The target is a type II toxin-antitoxin system RelE/ParE family toxin from Alphaproteobacteria.

Target sequence: MGYRFSEQALNDADALYQSSLDQFGPRAAERYFAFMLNAAQFAADHPLASPERTGSSIPLRVRYFGAHLLVYQTVEGGIVIQRIFHQNQDWFDLL

Starting minibinder: MDLIEFFSKKLTPEQLRIFLKAVKRTLKEGKEEFKKNPKLKGMSGRRFEFYIQIRLFLKFMQESQ

The predicted pose of the binder on its target:
């Protein structure tokens, strides 16, 4: 099963990497980016393992990794990752 | 910081060659996009390089799933 990133999610992933680099340095940023990729693959392999979130107009699911989360939507053949948020953001309101 | 070492651990040698060619082409062509896109305006050259590398890597990975 595969995953795709929306344009917004690509920008979120870039912001995540740059923030990690600025705060923790290149090795930590690389490890955390790999952690994100593993979470994306897990969500793609097990798209229904995360509960559906209520309160949005479309069925969205959330997969946590570290201090962040992937917001994704199931599609035929995999998932589309729509956003990547820090857990401390008011991410539910930003959907 | 150069992300190439990280990417080389995730890609086969053939995938890496294709990826590096795409990065080089996009960076060369992206000077025009860099000037025109307000999100990218004011971004340093190193920051822009990382931006392109990250985006191309993620798109490449999703296509190779």

All structures and binding outcomes here are computed predictions, not measurements.

Q: What happens to binding if we go with L3A/F6Q/Q62R?

A: Predicted binding is roughly unchanged. These edits trim hydrophobic surface from binder helix 1 and add a charge to helix 3, but neither design docks reliably. The starting design remains the parent, the base for further edits.

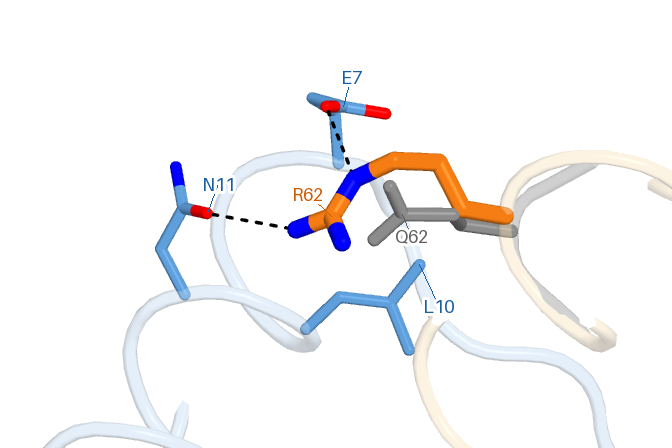
Q62R near target E7, L10 and N11, with the parent overlaid on the new pose (old side chain gray, new orange, target blue). In every panel, a dashed line is a polar contact in that particular model; the text counts only contacts that most of the models share.

Q: Would ordering D2R/E5R/L40Y give me a better binder than I have now?

A: Yes, a better predicted binder, and the new parent. A defined pose appears, with binder R5 in helix 1 grazing target R27 and E30. Binder R2 and loop residue Y40 find no lasting partner, so contacts do little to explain the gain.

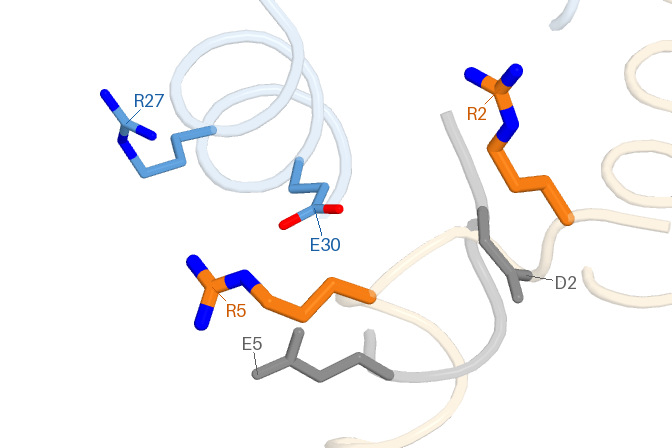
E5R and D2R with target R27 and E30.

Q: Does L16T/R25E/K28A leave binding intact?

A: No, it impairs predicted binding, and the parent stays. The pose becomes uncertain, although these helix 2 residues had no stable hold on the target. The cost may lie in the binder's fold or charge.

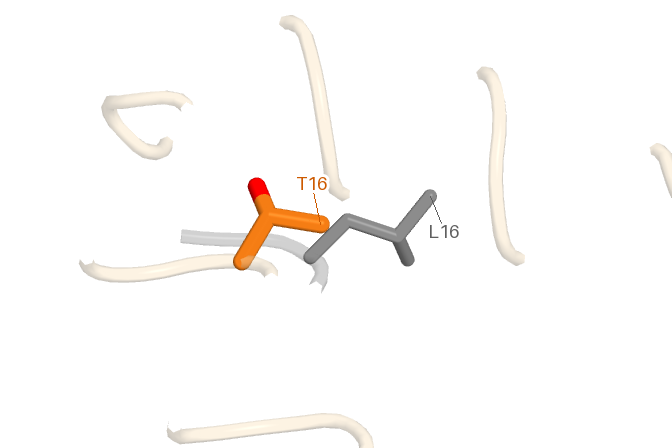
L16T, with no target residue close enough to draw.

Q: What happens to binding with K41A/G45L/K59E?

A: Predicted binding gets far weaker and docking becomes unreliable, so the edits are dropped. In the parent, K59 on helix 3 forms a salt bridge with target E7, which a glutamate would probably repel. Binder K41 and G45 had no steady contacts, but their edits may also contribute.

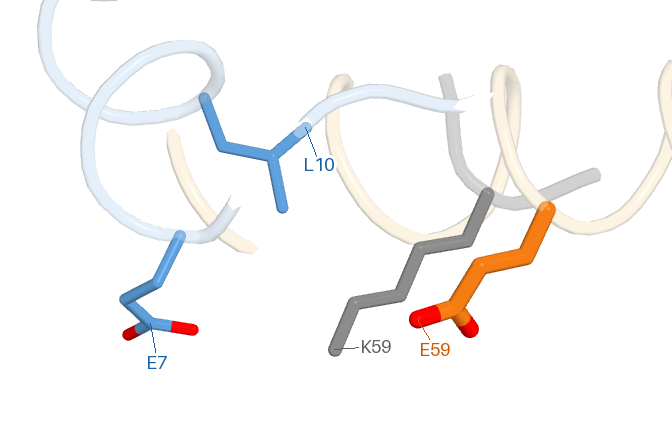
K59E with target E7 and L10.

Q: Would R5E/L58G give me a better binder?

A: No, a far worse one is predicted, with no dependable pose. Binder L58 in helix 3 nestles against target F5, L10 and F33; glycine removes that hydrophobic side chain and tends to loosen helices. R5E also puts an acid near target E30, so the blame cannot be separated.

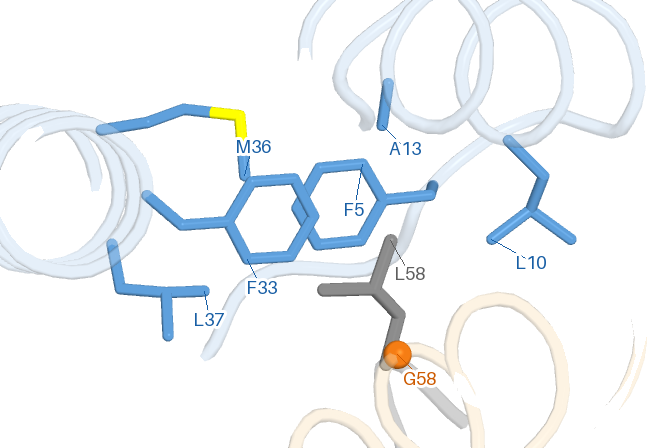
L58G overlaid on the parent's pose, with target F5, L10, F33 and their neighbours.

Q: Does R46K/F50N leave binding intact?

A: Yes, and predicted binding improves, making this the parent. In helix 3, position 46 stays unengaged, while position 50 shifts from brushing target Q18 to brushing Y17. The benefit may arise elsewhere: binder F6 and F7 now meet target F33, and binder Q65 hydrogen-bonds to the backbone of target Y3, which binder Q62 no longer touches.

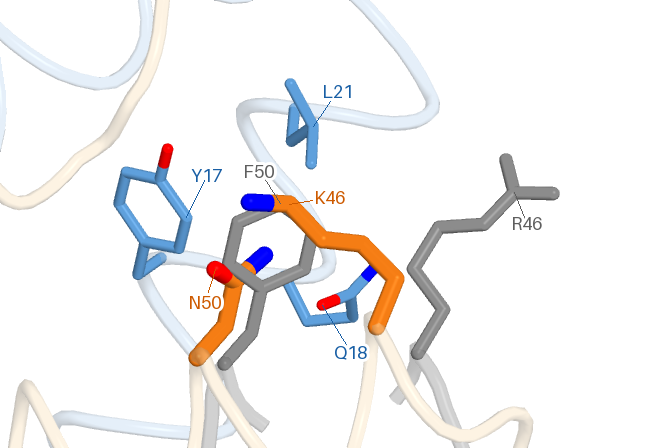
F50N and R46K with target Y17, Q18 and L21.

Q: What happens to binding if we choose K59H?

A: Predicted binding gets weaker, so lysine stays. Histidine still rests against target L10 but loses the salt bridge to target E7, probably because it is shorter and mostly uncharged.

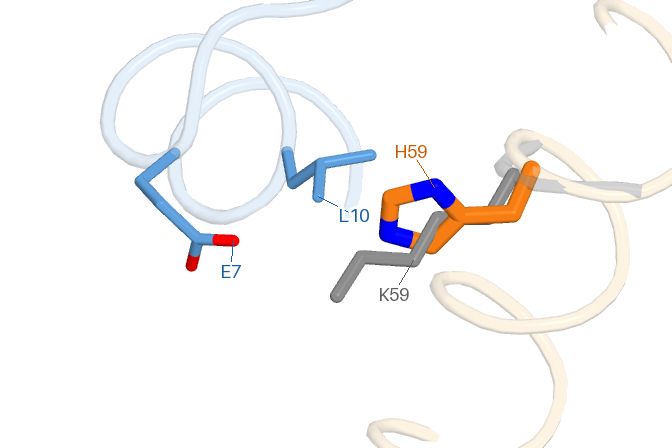
K59H with target E7 and L10.

Q: Would ordering F6N/N50Q/F57L improve on the parent?

A: No, it is predicted to bind worse. Binder position 6 keeps target E30 but loses F33 and A34, and position 57 lets go of target L37. Binder Q50 gains a hydrogen bond to target Q18, and binder F7 reaches target A34 and L37, but these apparently cannot replace the lost aromatic packing.

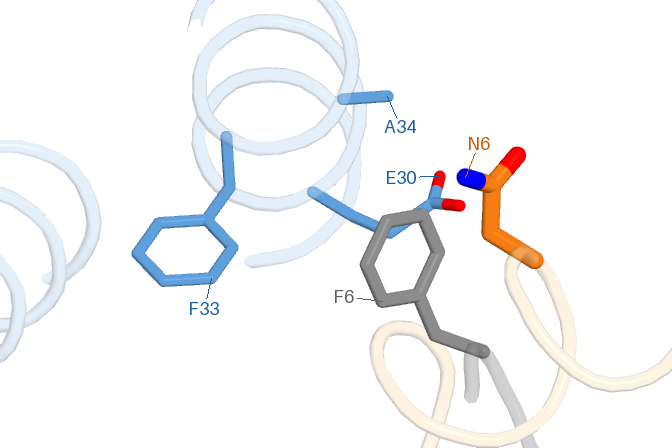
F6N with target E30, F33 and A34.

Q: Does Q62N leave binding intact?

A: Yes, predicted binding is essentially untouched, and the parent stays. Near the end of helix 3, the shorter amide still lies against target R4 and hydrogen-bonds to the backbone of target F5.

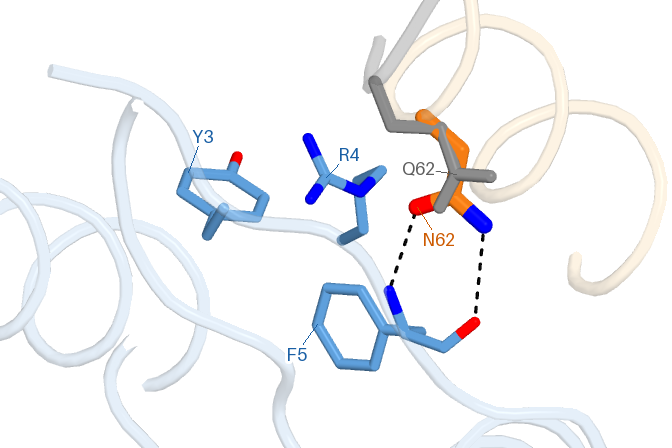
Q62N with target Y3, R4 and F5.

Q: What happens to binding with F60I?

A: It is predicted to improve, and the edit is kept. Neither side chain at this helix 3 position steadily touches the target, so the contacts offer no explanation.

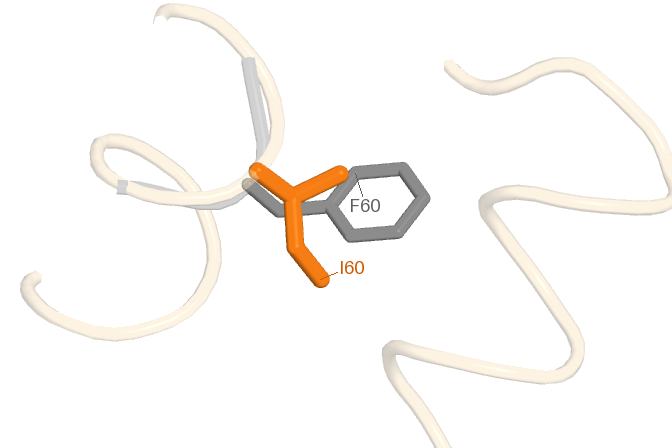
F60I, with no target residue within drawing range.

Q: Would Y51A give me a better binder?

A: No, a worse predicted binder. Binder Y51 in helix 3 leans on target D14, whereas alanine only skims D14 and Q18. Binder I54 also loses D14, and binder R47 moves its salt bridge from target D14 to D22. The tyrosine seems to hold this cluster together, and it stays.

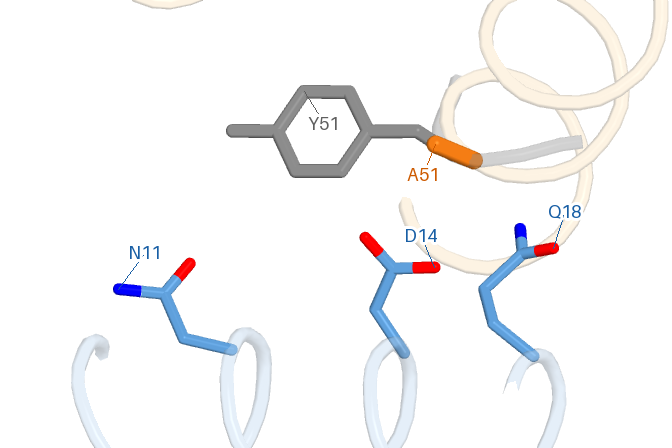
Y51A with target N11, D14 and Q18.

Q: Does Q62A leave binding intact?

A: Yes, and it improves predicted binding, giving a new parent. Alanine gives up the hydrogen bond to target F5 but still touches target R4, while binder I54 gains target A13. A small, helix-favoring residue may fit against this target strand better than either amide.

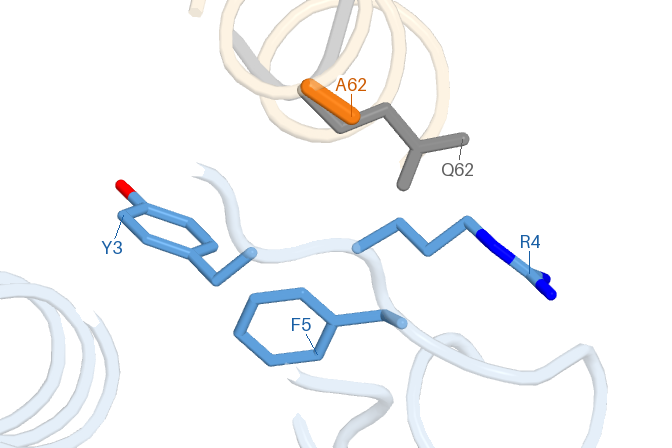
Q62A with target Y3, R4 and F5.

Q: What happens to binding if we go with R55Y?

A: Predicted binding gets far weaker and the pose changes, so arginine stays. From helix 3, it forms a salt bridge with target E7, lies along L10 and hydrogen-bonds to N11. Tyrosine keeps none of these, presumably for lack of charge and flexible reach.

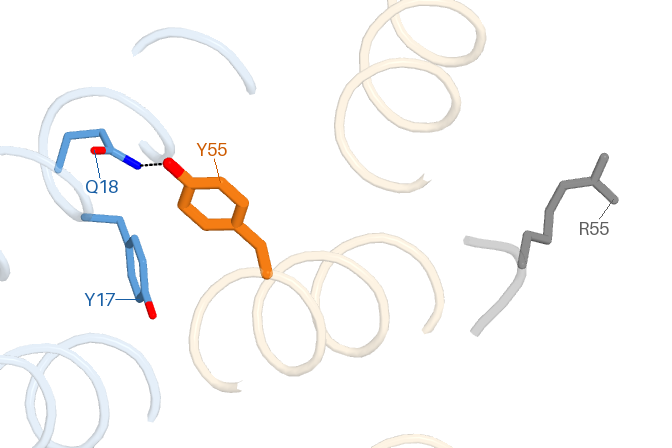
R55Y with target Y17 and Q18, the parent overlaid on the new pose.

Q: Would ordering R2Q/F7L/L58F give me a better binder?

A: No, it is predicted to be far worse. Binder position 2 still grazes target E30, and position 7 still meets target F33. Binder F58 adds target Y3, M36 and L37 to the leucine's contacts, but binder I54 loses target A13. The larger ring may crowd the interface, or the lost charge at position 2 may matter.

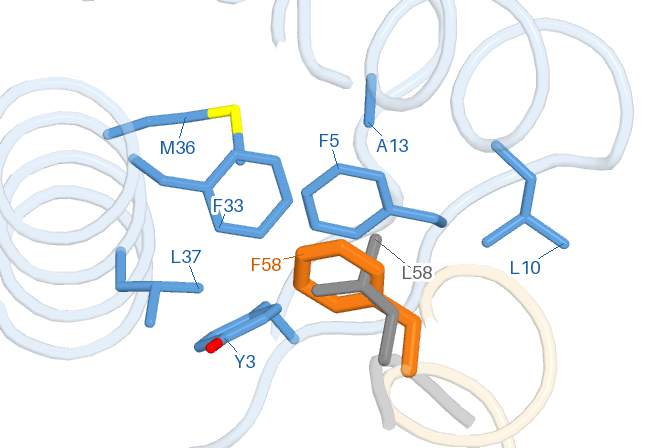
L58F among target Y3, F5, L10, A13, F33, M36 and L37.

Q: Does K9S/Y51A/I54T leave binding intact?

A: No, it severely impairs predicted binding. Binder I54 spans target A13, D14, Y17 and F33, whereas the smaller, polar threonine keeps only F33. Y51A, already harmful alone, again loosens contact with D14, and position 9 stays unengaged. Binder K10 loses target L37 and binder Q65 its hydrogen bond to target Y3, although binder R2 gains a salt bridge to target E30.

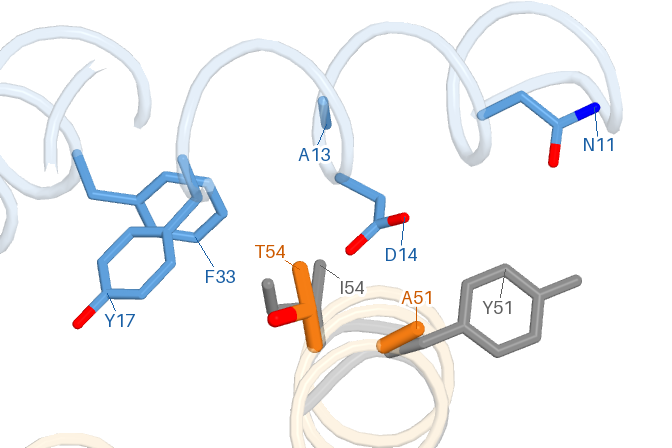
I54T and Y51A with target N11, A13, D14, Y17 and F33.

Q: What happens to binding with R2N?

A: Predicted binding gets far weaker, with no reliable pose, so the parent stays. Binder R2 only brushes target E30, too little to explain such a loss. Its charge may help orient helix 1.

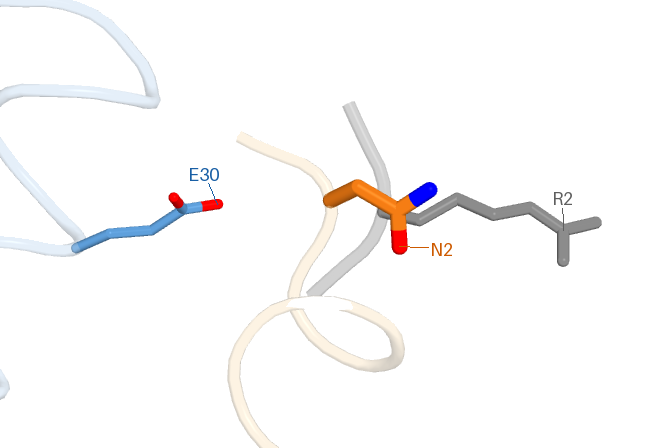
R2N overlaid on the parent's pose, near target E30.

Q: Would ordering F7L/R17E/M61I give me a better binder than I have now?

A: Yes, a better predicted binder, and the edits are kept. Binder I61 in helix 3 settles against target Y3, which methionine hardly reached. Binder L7 keeps target F33, and E17 in binder helix 2 has no steady partner. Binder F6 loses target A34, while binder R2 gains a salt bridge to target E30 despite nearing the like-charged R27. No single edit can take the credit.

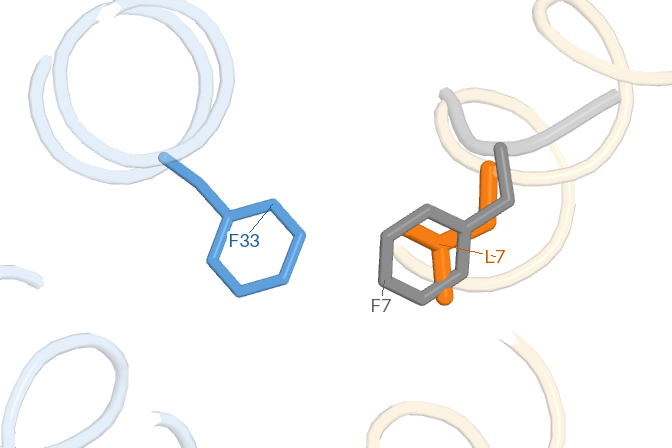
F7L with target F33.

This last design is the best overall, carries D2R/E5R/F7L/R17E/L40Y/R46K/F50N/F60I/M61I/Q62A, and is predicted to bind far better than the start.

Final sequence: MRLIRFLSKKLTPEQLEIFLKAVKRTLKEGKEEFKKNPKYKGMSGKRFENYIQIRLFLKIIAESQ

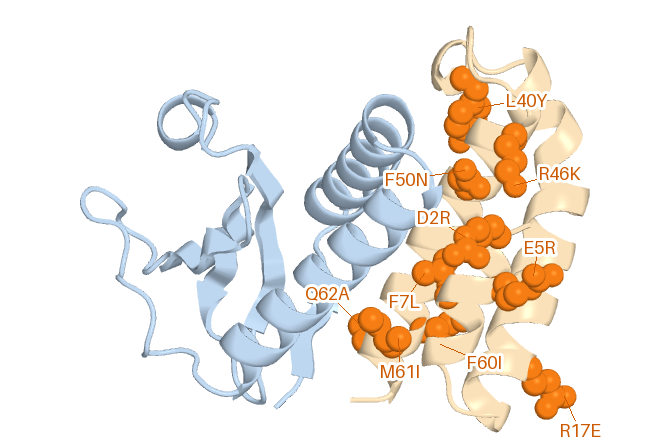
The final complex, with the target pale blue, the binder pale orange and side chains that differ from the start as orange spheres.

The predictions favor a hydrophobic centre bordered by positive charge. Binder I54, F57 and L58 on helix 3, with F6 and L7 on helix 1, cover the target patch around F5, L10, Y17, F33 and L37, though the evidence for these positions comes from combined edits. Long basic side chains suit the surrounding acids: binder R55 and K59 at target E7, binder R47 at target D14, and binder R2 at target E30. Single edits support keeping binder R2, R55, K59 and the aromatic Y51, and choosing I60 and a small A62. Binder I61 and Q65 complete the interface at target Y3.

The predictions disfavor removing the charge at binder positions 2, 55 or 59, or cutting Y51 to alanine. Designs that shrink the hydrophobic centre at positions 6, 54, 57 or 58 also fare worse, as does the one that enlarges L58, so extra contacts alone are a poor guide.